The surface this nanobody covered on the Clp protease adaptor ClpS was built from helices and the loops beside them. The helices presented aromatic and aliphatic side chains mixed with charged ones, and one loop carried a run of aspartates. All structures and binding effects described here were computed, and none was measured.

The target sequence: MTASETTTRTAPAEIATPDSGQQVAPRYHLVLIDDDYHTYAYVIEMLGRIFGYGKEKAFALARIVDTEGRVIVETAGHEQVTRNQDKIHGYGADPRIPTSQGSMSALVEEAP

The starting nanobody: QWQLVESGGGLVQAGGSLRLSCTASGFTFSNYDMGWYRQTAGNEREWVAFILAGGSTFYADSVKGRFTISRDNAKNTVYLQMNSLKPEDTAVYYCAAIGMRNSRGIHWGQGTPVTVSS

Computed backbone of the complex, before any changes:
Amino acid sequence: MTASETTTRTAPAEIATPDSGQQVAPRYHLVLIDDDYHTYAYVIEMLGRIFGYGKEKAFALARIVDTEGRVIVETAGHEQVTRNQDKIHGYGADPRIPTSQGSMSALVEEAP
Amino acid sequence: QWQLVESGGGLVQAGGSLRLSCTASGFTFSNYDMGWYRQTAGNEREWVAFILAGGSTFYADSVKGRFTISRDNAKNTVYLQMNSLKPEDTAVYYCAAIGMRNSRGIHWGQGTPVTVSS
Repeated sequence: MTASETTTRTAPAEIATPDSGQQVAPRYHLVLIDDDYHTYAYVIEMLGRIFGYGKEKAFALARIVDTEGRVIVETAGHEQVTRNQDKIHGYGADPRIPTSQGSMSALVEEAP
Repeated sequence: QWQLVESGGGLVQAGGSLRLSCTASGFTFSNYDMGWYRQTAGNEREWVAFILAGGSTFYADSVKGRFTISRDNAKNTVYLQMNSLKPEDTAVYYCAAIGMRNSRGIHWGQGTPVTVSS
């Protein structure tokens, strides 16, 4: 009898054709906050290292945080965004800015 | 203190080329990301191209494949090679030393006008 497997199976969604994402699981935003102590190069390298983003995406995010003061860098489950928040907070100072004494700041916000 | 001096603008026919230069002084040029912006009358400045201190380059979609940004740290100079110019590229072009939001601000030169005639 293999009935125990049925309690672990989720019926797959039969709808697989939308042109938009089917990502209803992520519920939290990881938000990077601007400051005066980190360069574009720092942000691009950090986002590439932590998230695996290519240069163009990382640059686009850097421009948003620079112009808007904040940017959502990831939307995911709570554990994942918290782990990546810790990586941002541990990334360190920008060696290009003599007054940089530590990492950039990031916030976890619940997605609506 | 900080000075950025743009040059190389002028009048050119559509399809032509120009090379802009920007010479910097008053700061450690090799440590800074540099960029080009442009502005038409009555509009906000538009970002055109960006070059990191380490040499990586980025371009606005409207100029990709036509413009090339470069830098020569020994000469404290950033360049913008503009090819296949269009009338829409007509603007005053500004060089900038770029940082994240900071007390240094964005420092601009006086700009160099570029006119592309059809």

Residues are numbered sequentially along each chain, without an antibody scheme. Each variant was made from the baseline, the best design up to that point, and compared with it.

What swapping methionine 100 to leucine in CDR3 did to predicted binding was weaken it. The methionine had rested against target Thr39, and with leucine the complex could not be modelled reliably. Both are hydrophobic, so the reach and flexibility of the unbranched chain may have mattered. Met100 stayed.

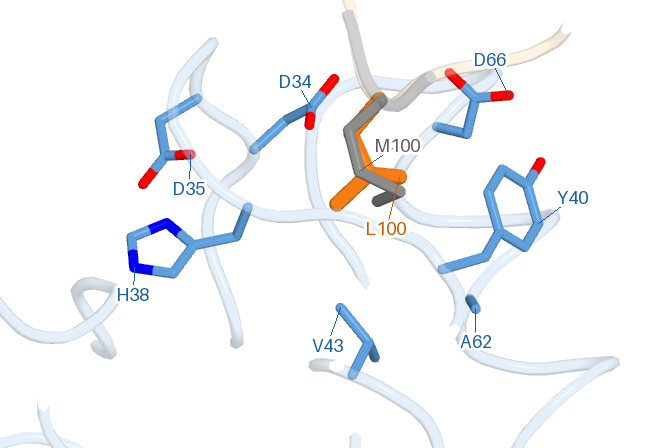
Methionine 100 to leucine, with the old side chain gray, the new one orange, and target residues including His38, Tyr40 and Asp66 blue. Dashes in these pictures mark polar contacts in a single prediction; the text counts only contacts that most of the models share.

Set against the baseline, phenylalanine 58 to tryptophan in CDR2 with asparagine 102 to glutamate in CDR3 was computed to be far worse. Phe58 had lain against target Ile44, Lys55 and Phe59, while the backbone of Asn102 hydrogen-bonded to target Asp36. The variant had no well-defined binding mode. A larger ring on the helices and an acid beside the aspartates were both plausible liabilities, which this pair could not separate.

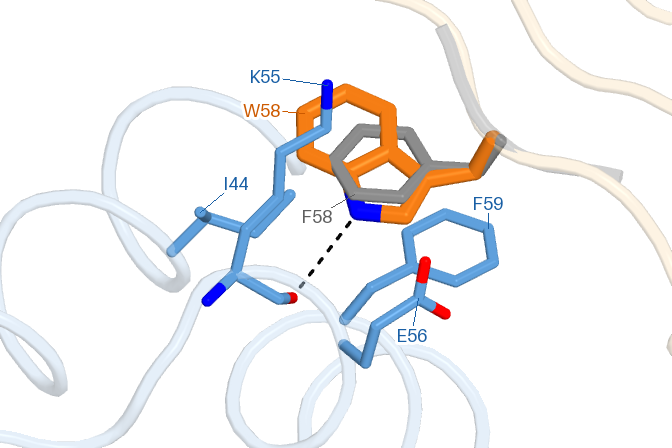
Phenylalanine 58 to tryptophan, beside target Ile44, Lys55, Glu56 and Phe59.

It would seem that glycine 99 to tryptophan in CDR3 left predicted affinity about where it was. Glycine had only grazed target Tyr40, whereas the indole leaned on target Ile97. Binder Arg101 gained a salt bridge to target Asp36, and framework Lys64 lost one to target Glu56. The gains and the loss may have cancelled, and the swap was not kept.

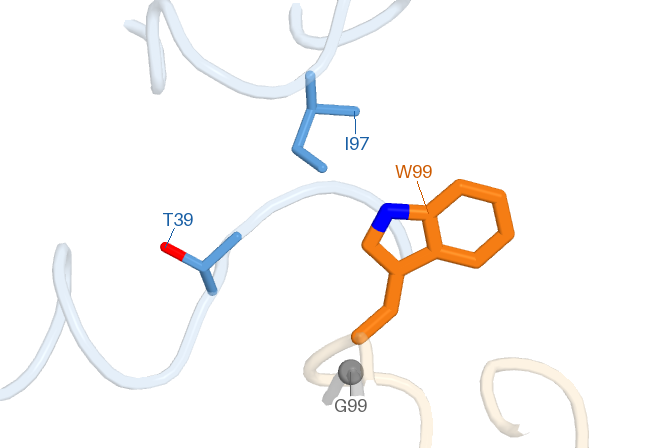
Glycine 99 to tryptophan, with target Thr39 and Ile97.

The effect of leucine 52 to phenylalanine with serine 56 to threonine, both in CDR2, was to weaken predicted binding greatly. Leu52 had touched target Ala41 and Ile44, and Ser56 had just reached target Lys55. No dependable pose emerged. Both swaps added bulk, so crowding was a reasonable guess, though neither was tested alone.

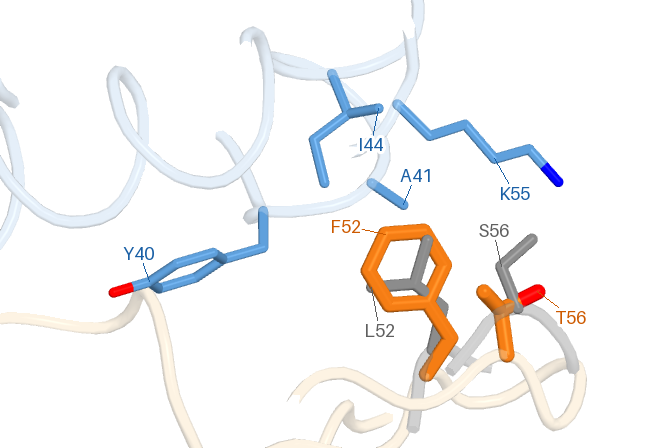
Leucine 52 to phenylalanine and serine 56 to threonine, near target Tyr40, Ala41, Ile44 and Lys55.

Compared with the baseline, arginine 101 to leucine in CDR3 was predicted to be far better. The arginine had hovered by target Asp34, Asp35, Asp36 and Asp66 with little contact. Leucine settled among target Asp34, Tyr40, Val43, Val65 and Asp66 and made a main-chain hydrogen bond with the backbone of target His38, while binder Met100 moved from target Thr39 to Asp36. The acids apparently rimmed a hydrophobic pocket, better filled by a compact nonpolar group than by a charge. This variant became the baseline.

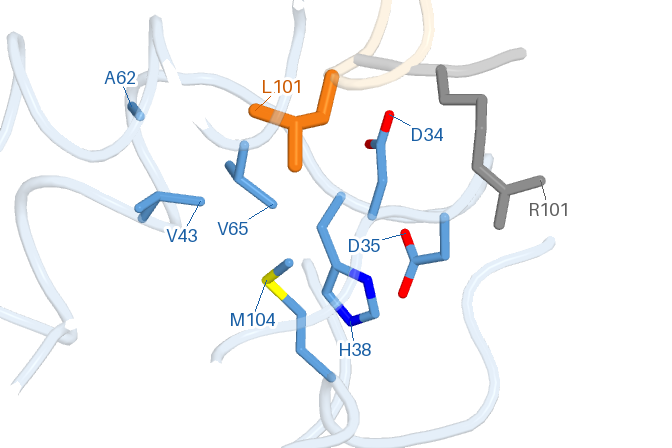
Arginine 101 to leucine, with the old binder laid onto the new pose, among target residues including Asp34, His38, Val43 and Val65.

Asparagine 102 to aspartate appeared to leave modelled affinity much lower. The asparagine had sat against target Asp36 and hydrogen-bonded to it, whereas the aspartate made only a backbone hydrogen bond to target Asp66. The two are nearly the same shape, so the likely cost was trading a hydrogen-bond donor for a negative charge among acids.

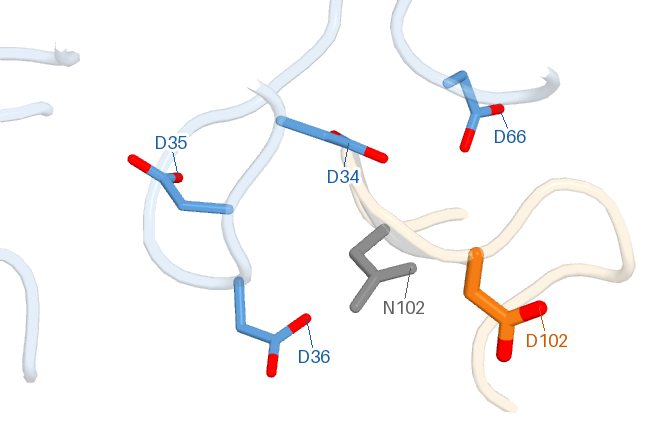
Asparagine 102 to aspartate, with target Asp34, Asp35, Asp36 and Asp66.

What phenylalanine 50 to tyrosine and phenylalanine 58 to tryptophan did together was sharply weaken predicted binding. These CDR2 rings had covered the helical face, Phe50 on target Tyr40, Phe59 and Arg63, and Phe58 on target Ile44, Lys55 and Phe59. The variant could not be placed with confidence. A buried hydroxyl, an oversized ring or both could have spoiled the fit.

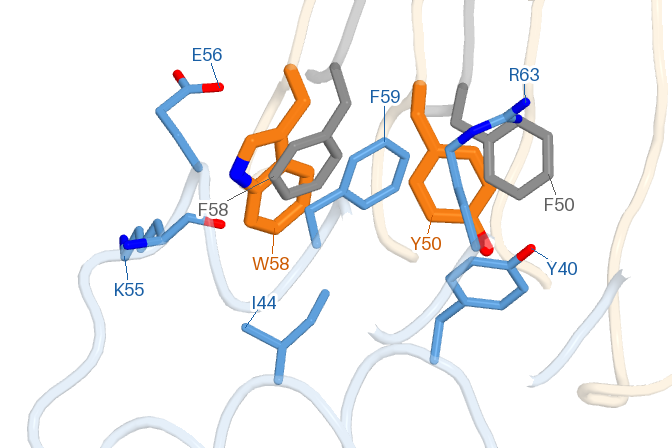
Phenylalanine 50 to tyrosine and phenylalanine 58 to tryptophan, facing target residues including Tyr40, Ile44, Phe59 and Arg63.

Relative to the baseline, aspartate 33 to alanine in CDR1 with glycine 99 to glutamate came out far worse in the predictions. Binder Asp33 had only brushed target Tyr40, as Gly99 had target Thr39 and Ile97, and the variant gave no reliable pose. Such slight contacts did not explain so large a loss.

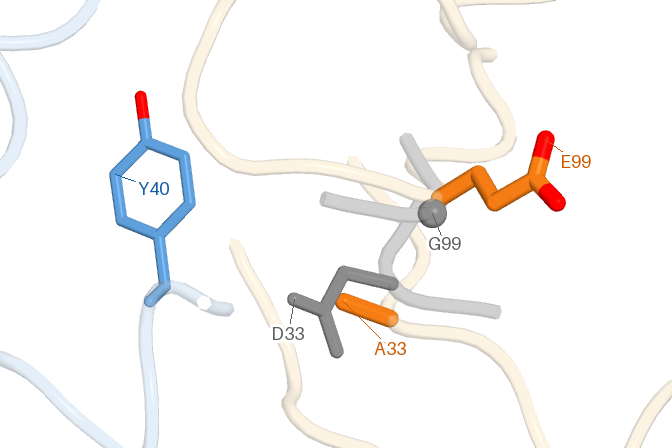
Aspartate 33 to alanine and glycine 99 to glutamate, with target Tyr40.

It would seem that leucine 101 to lysine left expected affinity far lower. Like the earlier arginine, lysine merely skirted the target's aspartates, giving up the pocket and the bond to target His38. Binder Asn102 lost its hold on target Asp36, and binder Met100 slid back to target Thr39. Burying the charged amine was probably too costly.

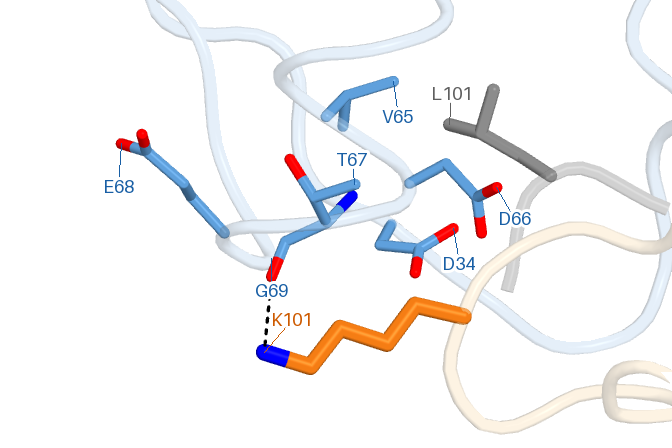
Leucine 101 to lysine, with the old binder laid onto the new pose, near target residues including Asp34, Val65, Asp66 and Thr67.

The effect of leucine 101 to glycine was to weaken predicted binding. The pose shifted, and in place of the pocket contacts the glycine backbone hydrogen-bonded to target Asp34 and Asp35. Binder Met100 and Asn102 let go of target Asp36, while binder Arg104 moved against it and bonded to the backbone of target His38. These substitute contacts may be why losing the side chain cost less than lysine had.

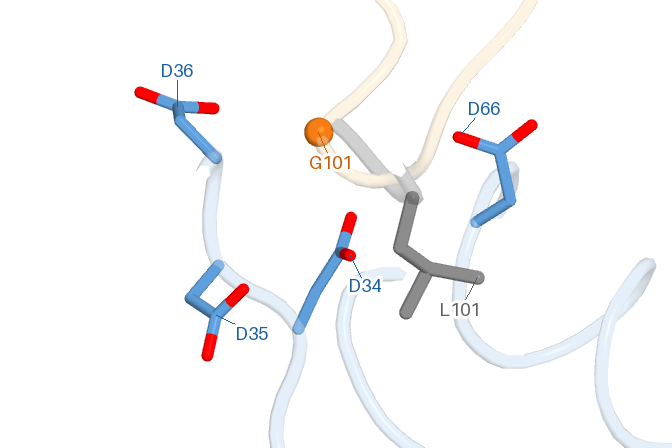
Leucine 101 to glycine, with the old binder laid onto the new pose, beside target Asp34, Asp35, Asp36 and Asp66.

Against the baseline, glycine 99 to serine was computed to be worse. Both residues made only glancing contact with target Thr39 and Ile97, so the interface offered no explanation. Serine may have restricted the loop without reaching anything useful.

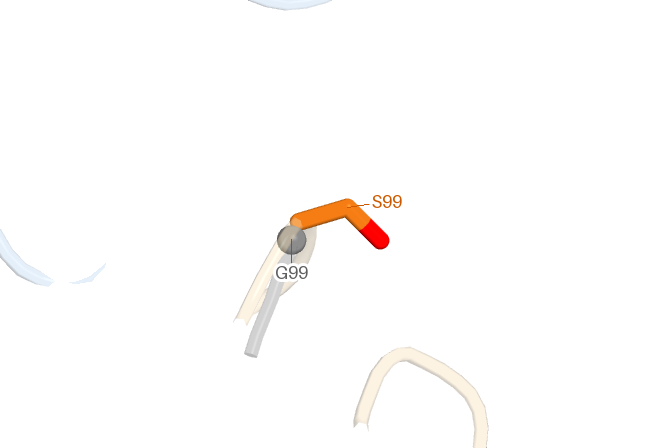
Glycine 99 to serine, with no target residue close enough to be drawn.

Phenylalanine 58 to tryptophan, now on its own, appeared to leave predicted affinity much lower. Where the phenyl ring had fitted against target Ile44, Lys55 and Phe59, the indole yielded no trustworthy pose, presumably for lack of room. This swap could have sufficed to sink both earlier pairs that contained it, though that did not clear its partners.

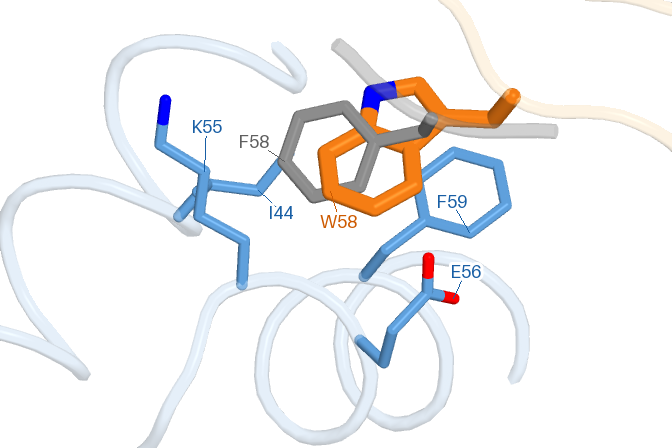
Phenylalanine 58 to tryptophan, with target Ile44, Lys55, Glu56 and Phe59.

What glycine 99 to lysine did to predicted binding was strengthen it. A glancing touch on target Ile97 became real packing, which binder Met100 joined. The backbone of binder Asn102 gained a hydrogen bond to target Asp66, while binder Leu101 lost contact with target Asp34. Tryptophan had also reached Ile97, on an earlier baseline and without benefit, so lysine's flexibility or its charge near an acidic surface may have contributed. Lys99 was carried forward.

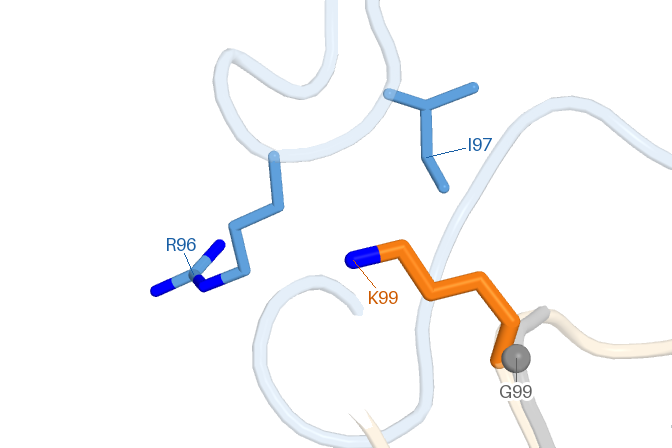
Glycine 99 to lysine, beside target Arg96 and Ile97.

Set against this new baseline, leucine 101 to arginine was predicted to be far worse. This time the arginine formed salt bridges with target Asp34 and Asp35, bonded to the backbone of His38, and still touched Thr39, Tyr40, Val43 and Asp66. However, it lacked leucine's packing against target His38, Val65 and Met104, and binder Lys99 came off target Ile97. The salt bridges apparently could not repay the lost nonpolar fit.

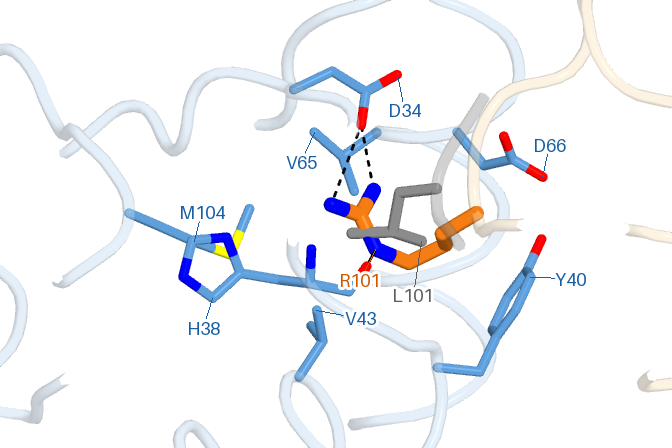
Leucine 101 to arginine, among target residues including Asp34, His38, Tyr40, Val65 and Met104.

It would seem that glycine 105 to arginine with isoleucine 106 to histidine, both in CDR3, left modelled affinity higher. Neither position had made steady contact before. Arg105 now lay against target Asp36 in a salt bridge, and His106 hydrogen-bonded to target Asp66. Binder Lys99 gained a bond to the backbone of target Arg96, while binder Met100 left target Ile97. Both new side chains plausibly suited the acidic rim, and the credit could not be divided. Both entered the baseline.

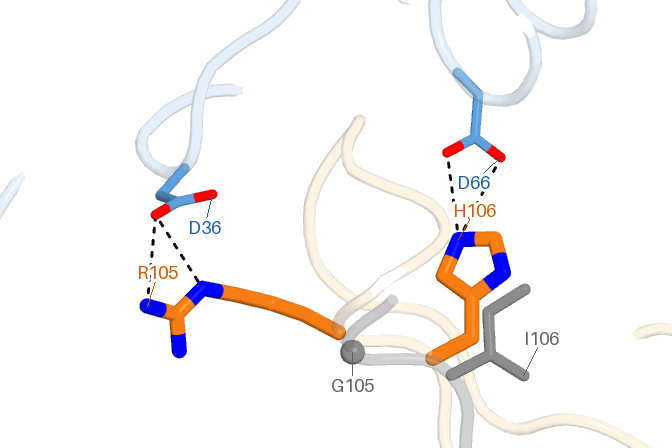
Glycine 105 to arginine and isoleucine 106 to histidine, with target Asp36 and Asp66.

The joint effect of leucine 101 to histidine and arginine 105 to isoleucine was to weaken predicted binding severely. The pose shifted, leaving His101 outside the pocket on target Ile97, and Ile105 made no lasting contact in place of the salt bridge. Binder Lys99 and Asn102 lost their bonds to target Arg96 and Asp36, respectively, and binder Met100 moved to target Thr39 and Tyr40. Either swap could have unseated the loop, and neither was kept.

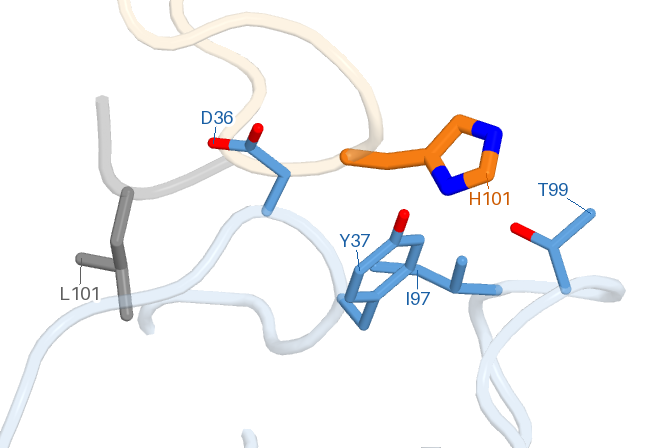
Leucine 101 to histidine, with the old binder laid onto the new pose, near target Asp36, Tyr37, Ile97 and Thr99.

The best design overall combined glycine 99 to lysine, arginine 101 to leucine, glycine 105 to arginine and isoleucine 106 to histidine. It was predicted to bind far better than the start, with a confidently modelled interface.

Its sequence: QWQLVESGGGLVQAGGSLRLSCTASGFTFSNYDMGWYRQTAGNEREWVAFILAGGSTFYADSVKGRFTISRDNAKNTVYLQMNSLKPEDTAVYYCAAIKMLNSRRHHWGQGTPVTVSS

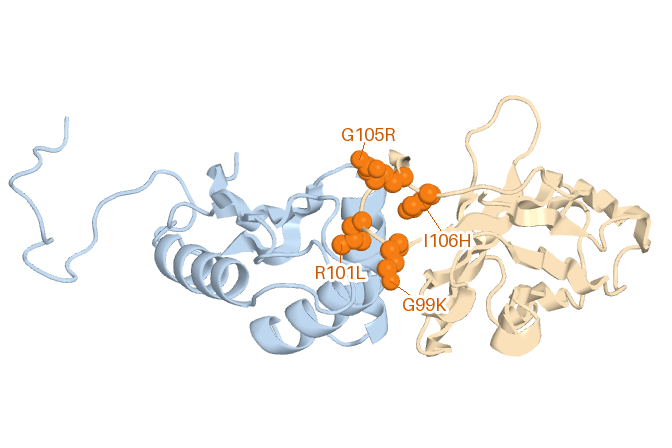
The whole final complex, with the target pale blue, the binder pale orange, and side chains that differ from the start as orange spheres.

Above all, the predictions favored a compact hydrophobic side chain at binder position 101, where leucine filled the pocket lined by target Tyr40, Val43, Ala62, Val65 and Met104 and paired its backbone with His38. Around it they favored hydrogen-bond donors and positive charge: binder Asn102 and Arg105 at target Asp36, and binder Ser103 and His106 at target Asp66. Long, flexible chains suited binder positions 99 and 100, with lysine reaching target Arg96 and Ile97 and methionine lying on Asp36. On the target's helices, binder Trp47, Phe50, Phe58 and Ile98 supplied the nonpolar cover.

The predictions argued against charging or emptying position 101, an acid at 102, tryptophan at 58, leucine at 100 and serine at 99. Added bulk elsewhere in CDR2 also fared badly, though only in paired swaps. The favored binder put nonpolar surface in the pocket and kept its positive charges outside it.